# Tuning a minibinder against a bacterial Ig-like domain

The target was a bacterial Ig-like domain-containing protein from Veronia, possibly just one domain of it: MKKFVTTAAMILASTFAFSASALDMKVIPNSGSAWVEVHNNGVPVAGATVTVDGNSYTTPESGLLFVRISDDEDDRYVFTAEDMAGNKVSKTRLVYKD

The starting design was a minibinder of 89 residues: SKEKFKVELEDDKGIKFNIPVEIKKENLESFKRILSQFPKSVIKRVMAIVEMVLQEGGVSPKEVVKQAKMLGLEKYADKLIKLAELLQQ

Structure prediction before any mutation:
């Protein structure tokens, strides 16, 4: 396992930092809705809680979740994902209505 | 009436997972048959569409095609429409 990280020069701290905070979320807005993918270091996260527009959702084993947003015209919504370890990530996306 | 089943699937990395599916018992085998026709490389995205249909209800074929396009599944749209139909009967 450690062969991949044999060189620990001046990049070491940033490498460990990005690994330690690798929880991320991809939000693809889609006409009053969004596809939300939660992943950790490129691996889908199941069981994460996604909160948006006052509603909570749990990511399935695919890590990919469909979210229906209110019928407002265009607005910015804050998506927050929290994994079971308590790590959080938030992103704001414009969700428009066709 | 609809019953809850677990459907076991395998992705292109060989990882097996179970997805809960609420569906009429008489539709389960047809659903599994169609589901088995998708390549393993897209099976997680297909199941995301299935979960969307279960979550939203009343999903039209047009909406299925739209969401399939968003997930890069346009060429499977006919199969996805049939899956959605079985889930919503």
């Amino acid at each position: 396992m450690k062969k991949f990280v044999t060189t620990a020069a001046m990049i070491l701290a940033s490498t460990f930092a990005f690994s330690a905070s690798a929880l991320d979320m991809k939000v693809i807005p889609n006409s009053g809705s969004a596809w939300v993918e939660v992943h950790n270091n490129g691996v889908p996260v199941a069981g994460a809680t996604v909160t948006v527009d006052g509603n909570s959702y749990t990511t399935p084993e695919s890590g990919l979740l469909f979210v229906r947003i209110s019928d407002d015209e265009d607005d910015r919504y804050v998506f927050t994902a929290e994994d079971m370890a308590g790590n959080k990530v938030s992103k704001t996306r414009l969700v428009y209505k066709d | 009436s609809k019953e809850k089943f677990k459907v076991e699937l395998e992705d292109d990395k060989g990882i097996k997972f179970n997805i809960p599916v609420e569906i009429k018992k008489e539709n389960l085998e047809s659903f599994k048959r169609i589901l088995s026709q998708f390549p393993k490389s897209v099976i997680k995205r297909v199941m995301a569409i299935v979960e969307m249909v279960l979550q939203e209800g009343g999903v039209s074929p047009k909406e299925v095609v739209k969401q399939a396009k968003m997930l890069g599944l346009e060429k499977y749209a006919d199969k996805l429409i049939k899956l959605a139909e079985l889930l919503q009967q």

The site on the target combined strands and loops. The strands displayed the hydrophobic side chains of Trp35, Leu64 and Phe66, along with the polar Asn30, Glu37 and Arg68. One loop contributed Val43 and Pro44, and another Pro60, Glu61 and Ser62.

None of these binders was made or tested, so every structure and binding effect is a prediction. Each step modified the best design so far and was compared with it.

## The binder's second strand and first helix

Step 1, F17Y, greatly increased predicted affinity and was carried forward. The starting design could not be placed reliably on the target, whereas the variant could, with Tyr17 of its second strand just grazing the target's Glu61. Tyrosine adds a hydroxyl to the phenylalanine ring, which may suit a polar rim, but so light a contact does not explain so large a gain.

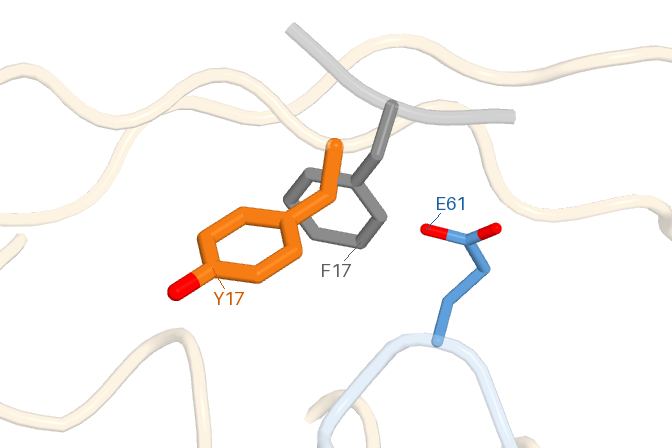
F17Y beside the target's Glu61, with the old side chain in gray, the new one in orange and the target in blue. Only one of the repeated predictions is pictured each time, with dashes for its possible hydrogen bonds; the discussion ignores those that don't recur across predictions.

Step 2, I19L+S30E, was superior by the score, and both substitutions were kept. Neither position, one in the second strand and one in the first helix, touched the target consistently before or after. However, the binder's Tyr17 now rested against the target's Pro44 and Glu61, and the backbone of the binder's Asn18 gained a hydrogen bond to Glu61. The benefit may have come from better seating of the strand, though it cannot be assigned to either substitution alone.

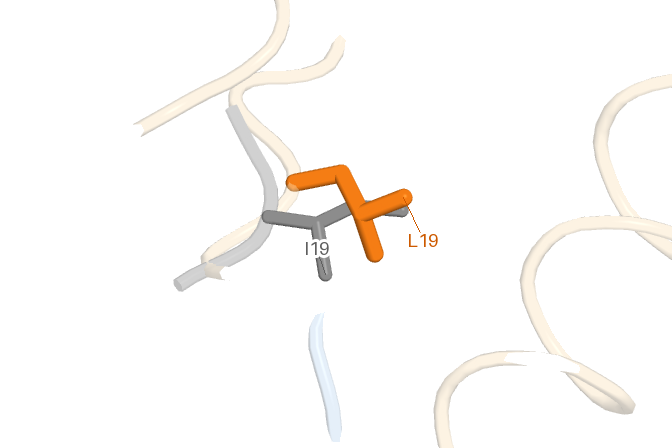
I19L, with no target residue near enough to be drawn.

In step 3, I34T left predicted affinity about the same and was not kept. Neither isoleucine nor the smaller, more polar threonine made lasting contact with the target from this position in the first helix.

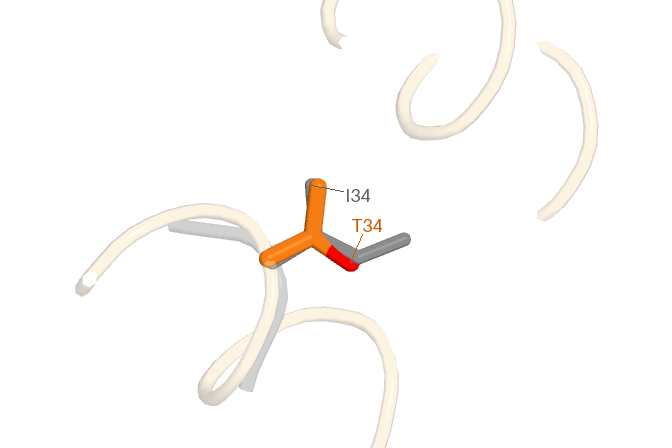
I34T, with no target residue within drawing range.

## The hydrophobic patch and the Pro60–Ser62 loop

With L71Y in step 4, predicted affinity decreased sharply. Leu71, in the binder's third helix, had lain against the target's Trp35, and the variant no longer had a dependable binding mode. A larger, rigid ring with a polar tip probably did not fit the space that leucine filled.

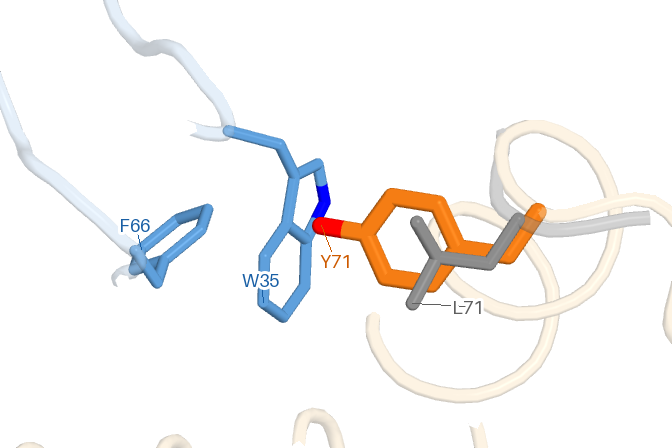
L71Y overlaid on the earlier design's pose, with the target's Trp35 and Phe66.

Step 5, E51Q, was inferior by the score. Glu51, in the binder's second helix, had packed against the target's Pro60 and Ser62 while hydrogen bonding to the backbone of Glu61 and Ser62 and to the Ser62 side chain. Glutamine kept only the Pro60 contact and the side-chain bond. The binder's Tyr17 also lost the target's Pro44, and its Lys44 lost the target's Glu37 and Ser62. Since the two side chains are nearly the same size, the loop probably favored a carboxylate, whose two oxygens can both accept hydrogen bonds.

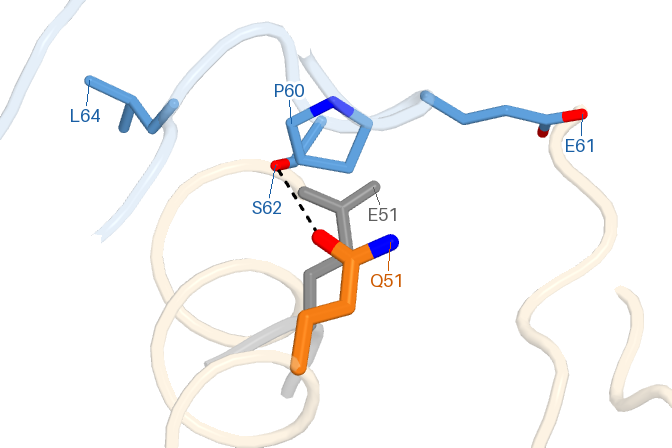
E51Q with the target's Pro60, Glu61, Ser62 and Leu64.

E51R, in step 6, caused a large decrease in predicted affinity. The binder lost its well-defined placement. Arginine is longer than glutamate, positively charged and a hydrogen-bond donor, so it was probably a poor partner for the backbone NH groups of the target's loop.

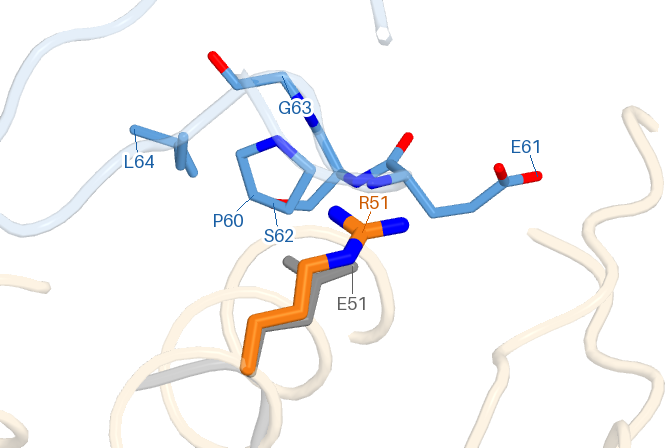
E51R superimposed on the earlier design's pose, with target residues Pro60 through Leu64.

Step 7 introduced K44Q, and predicted affinity increased, making this the best design so far. Lys44, in the binder's second helix, had formed a salt bridge with the target's Glu37 and leaned on Ser62. Glutamine hydrogen bonded to Glu37, stayed against Ser62 and added a bond to the Ser62 backbone, while the binder's Ile15 gained contact with the target's Val43. An exposed salt bridge is often worth little, and an amide linking two parts of the target may have been worth more.

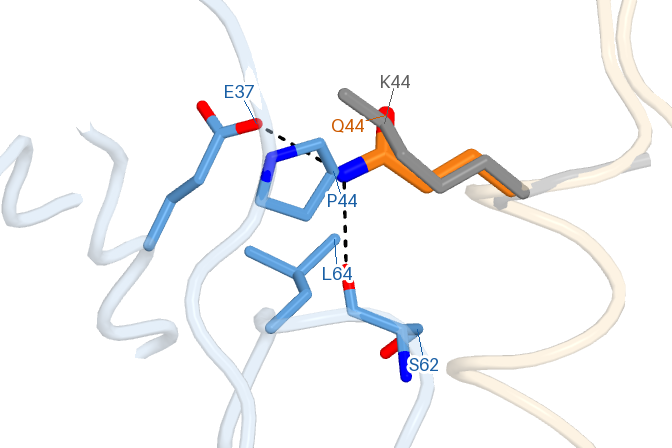
K44Q among the target's Glu37, Pro44, Ser62 and Leu64.

## The rim and center of the interface

Step 8, N18K, was about level by the score, so the binder kept Asn18. Both residues bonded to the target's Glu61 through their backbone, an interaction that needs no particular side chain. Lysine formed no salt bridge with that glutamate despite its opposite charge.

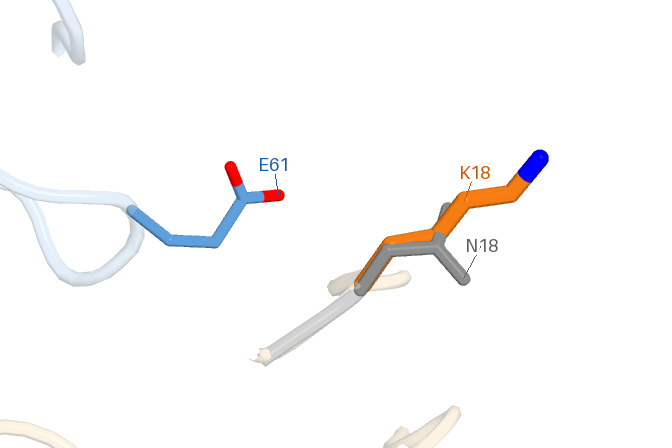
N18K next to the target's Glu61.

M70N in step 9 made no appreciable difference to predicted affinity and was set aside. Asparagine sat against the target's Asn30, as Met70 of the binder's third helix had done. The binder's Gln67 lost its hydrogen bond to Asn30, apparently at little cost.

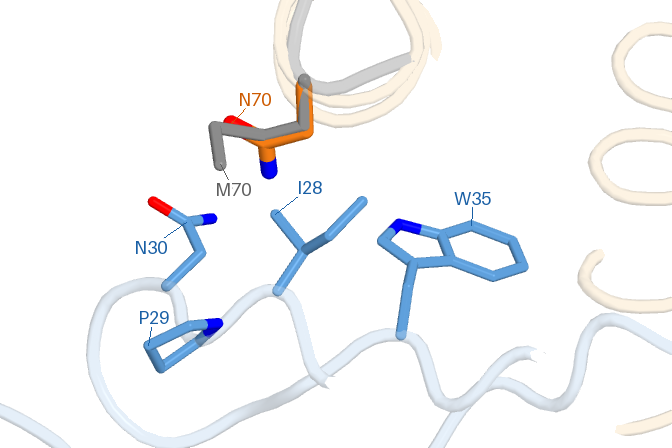
M70N with the target's Ile28, Pro29, Asn30 and Trp35.

Step 10, N18M+A48Y, was far inferior by the score. Ala48, in the binder's second helix, had nestled against the target's Trp35 and Leu64, and Asn18 had supplied its backbone bond to the target's Glu61. The variant could not be positioned with confidence. Crowding by tyrosine in a space suited to a methyl group is the likelier cause, given that position 18 had tolerated lysine, but neither substitution was tried alone.

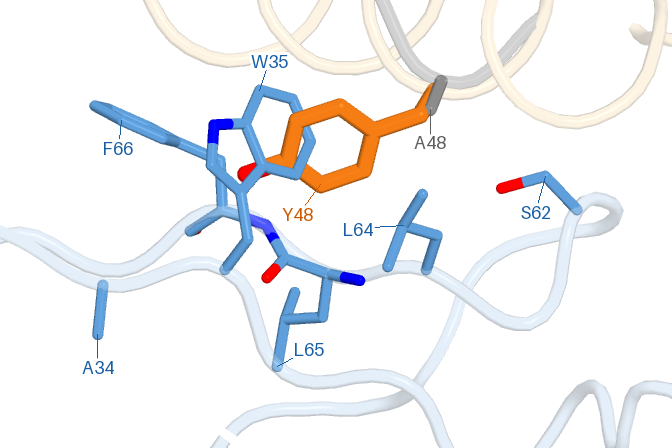
A48Y overlaid on the earlier design's pose, with target residues including Trp35, Leu64 and Phe66.

In step 11, L71R decreased predicted affinity steeply. In the best design so far, the binder's Leu71 touched both Trp35 and Leu64 of the target, but with arginine no reliable complex emerged. Burying a charge against nonpolar groups is costly. Together with the tyrosine result, this suggested a need for a moderately sized, wholly hydrophobic side chain.

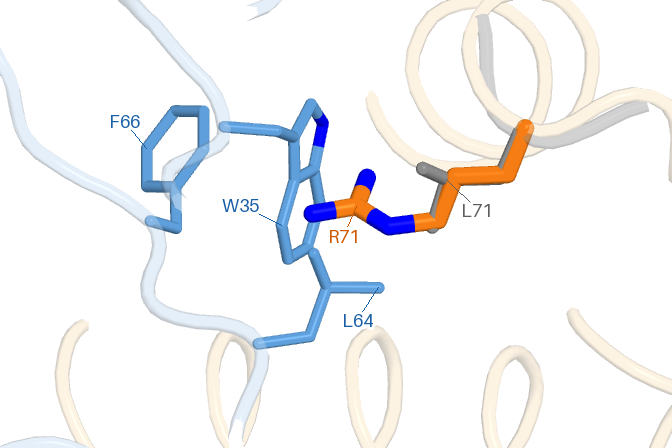
L71R placed on the earlier design's pose, with the target's Trp35, Leu64 and Phe66.

Step 12, M70L, left predicted affinity essentially unchanged, and the binder retained Met70. Leucine met the target's Asn30 just as methionine and asparagine had. Unlike its neighbor at 71, this position accepted both polar and nonpolar side chains.

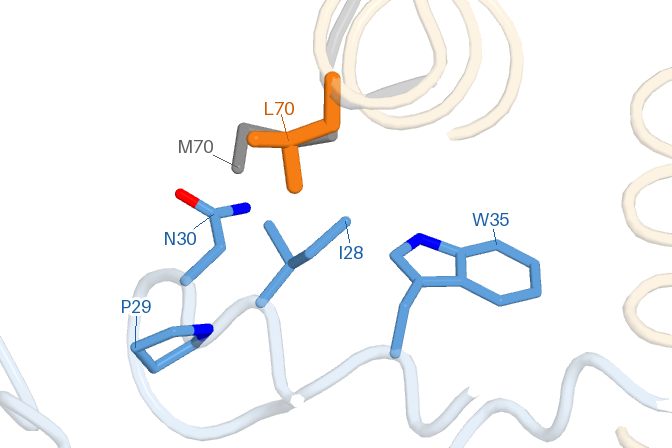
M70L near the target's Ile28, Pro29, Asn30 and Trp35.

## The Val43–Pro44 loop and its neighbors

I15L, in step 13, roughly tied with the best design so far and was not adopted. The binder's Ile15 had packed against the target's Val43, whereas leucine only brushed Val43 and Pro44, and the binder's Tyr17 slipped off Pro44. These peripheral contacts seemed to contribute little by themselves.

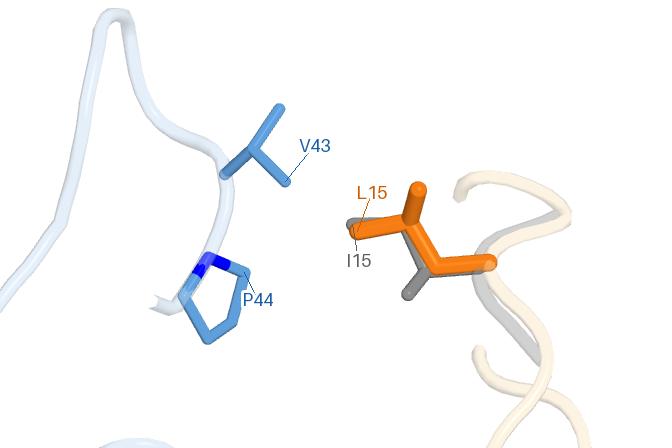
I15L beside the target's Val43 and Pro44.

Step 14, K13H+Q44F, brought a large decrease in predicted affinity. Lys13, in a binder loop, had only skimmed the target's Gly42, and histidine made no persistent contact. Phenylalanine at 44 lay against the target's Pro44 and Ser62 but could not replace glutamine's hydrogen bonds to Glu37 and the Ser62 backbone. The binder's Ile15 and Tyr17 also lost their packing against the target's Val43 and Pro44. The missing bonds are a plausible cause, although a role for K13H cannot be excluded.

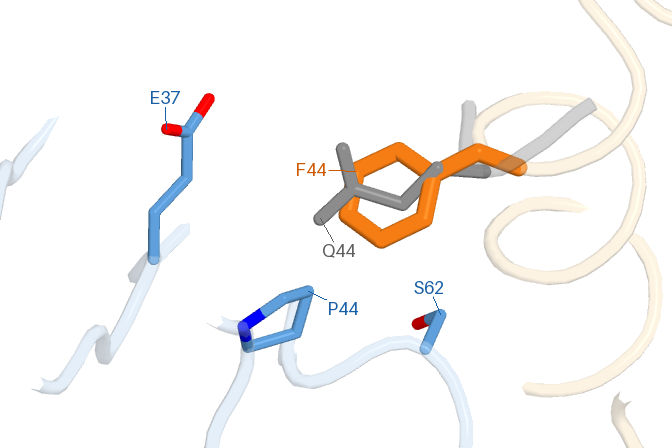
Q44F with the target's Glu37, Pro44 and Ser62.

## The binder's second helix and its flanks

With E51A in step 15, predicted affinity decreased. Alanine still touched the target's Pro60 but made none of glutamate's hydrogen bonds to that loop. The binder's Ile15, Tyr17 and Met47 also lost their respective contacts with the target's Val43, Pro44 and Glu61, suggesting that Glu51 helped to hold a wider stretch of the binder in place.

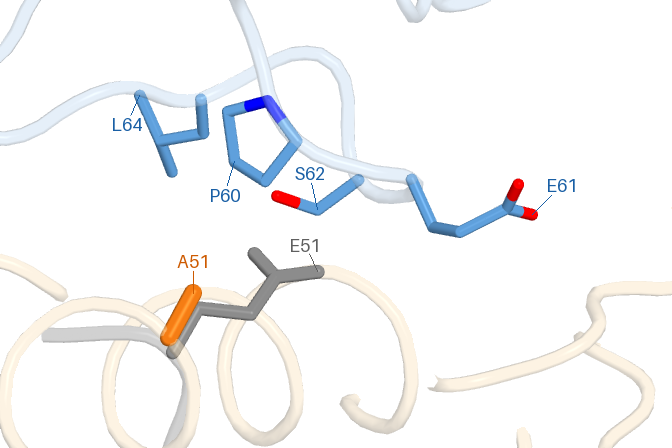
E51A facing the target's Pro60, Glu61, Ser62 and Leu64.

Step 16, E51H, was also inferior by the score. Histidine retained only the contact with the target's Pro60, and the losses elsewhere matched those with alanine. Its ring can form hydrogen bonds but made none to the loop, so polarity alone seemed insufficient to replace the carboxylate.

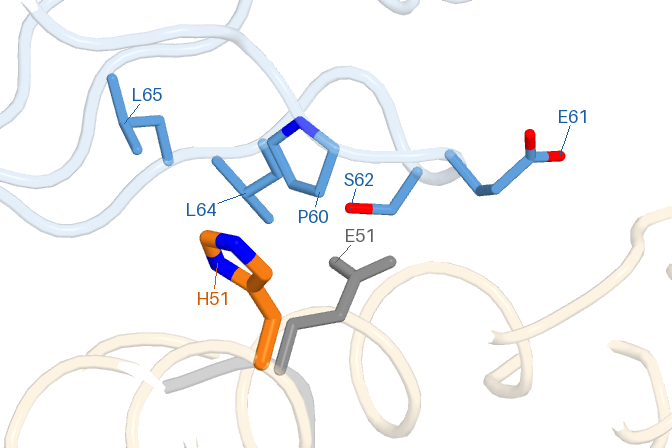
E51H with the target's Pro60, Glu61, Ser62, Leu64 and Leu65.

In step 17, M52I+K66H decreased predicted affinity. Isoleucine at 52 kept methionine's contacts with the target's Trp35 and Phe66. In the binder's third helix, Lys66 had scarcely reached the target's Asn30, Ser31 and Asp98, whereas histidine hydrogen bonded to Asn30. The binder's Gln44 gained contact with the target's Leu64, but its Ile49 and Glu56 came away from the target's Trp35 and Phe66, respectively. Poorer coverage of these aromatic rings may have outweighed the gains, and either substitution could have been responsible.

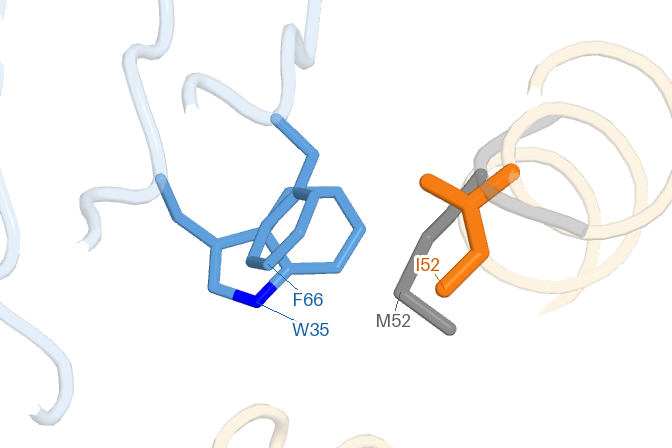
M52I against the target's Trp35 and Phe66.

R45E, in step 18, proved inferior by the score. Both arginine and glutamate made only glancing contact with the target's Leu64. The binder's Gln44 gained packing against Leu64, while its Met47 lost the target's Glu61 and its Ile49 lost the target's Trp35. The direct contacts of position 45 do not explain the result, but reversing its charge may have been unfavorable near the target's acidic Glu37 and Glu61.

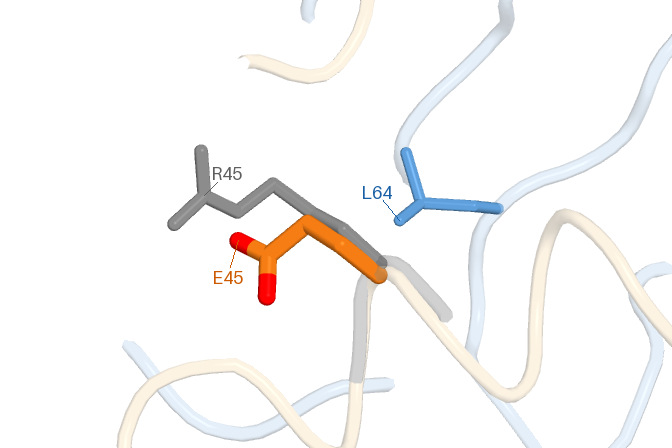
R45E near the target's Leu64.

Step 19, N18V, held predicted affinity roughly steady and was not carried forward. Valine preserved the backbone hydrogen bond to the target's Glu61, as lysine had, again suggesting that this strand position worked through its main chain.

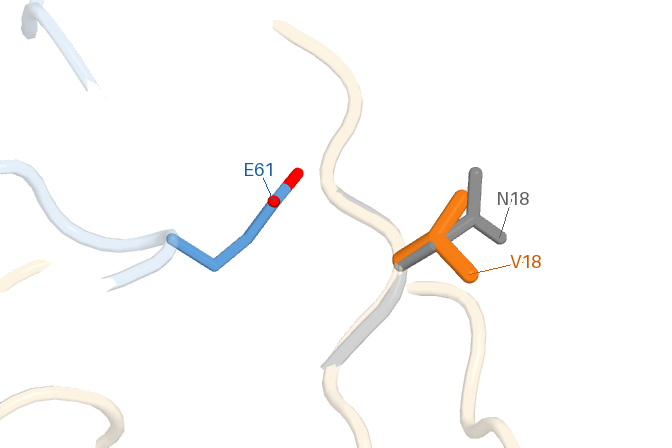
N18V alongside the target's Glu61.

## The whole interface

The best design overall carried F17Y+I19L+S30E+K44Q. It was far superior to the start by the score and had a confidently predicted interface.

Its sequence was: SKEKFKVELEDDKGIKYNLPVEIKKENLEEFKRILSQFPKSVIQRVMAIVEMVLQEGGVSPKEVVKQAKMLGLEKYADKLIKLAELLQQ

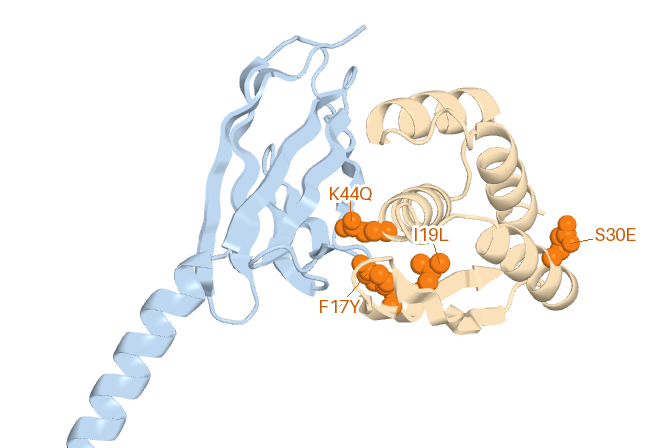
The whole final complex, with the target in pale blue, the binder in pale orange and the side chains that differ from the start as orange spheres.

On the target's Trp35, Leu64 and Phe66 patch, the predictions favored closely fitting nonpolar side chains: leucine at binder position 71 and, on the evidence of paired substitutions, probably alanine at 48 and methionine at 52. The binder's Ile49, Gln55, Glu56 and Gln67 also engaged this region, with Glu56 forming a salt bridge to the target's Arg68, but these were never varied.

At the target's Pro60–Ser62 loop and Glu37, the predictions favored well-matched hydrogen bonding. Glutamate at binder position 51 outperformed every replacement tried, and glutamine was preferred to lysine at 44. Tyrosine was much better than phenylalanine at 17, and the binder's Leu19 and Glu30 helped as a pair without steadily touching the target.

Binder positions 15, 18, 34 and 70 tolerated the single substitutions tried. The predictions argued against bulky or charged residues at 71, loss of the carboxylate at 51, glutamate in place of arginine at 45 and, less certainly, aromatic rings at 44 and 48.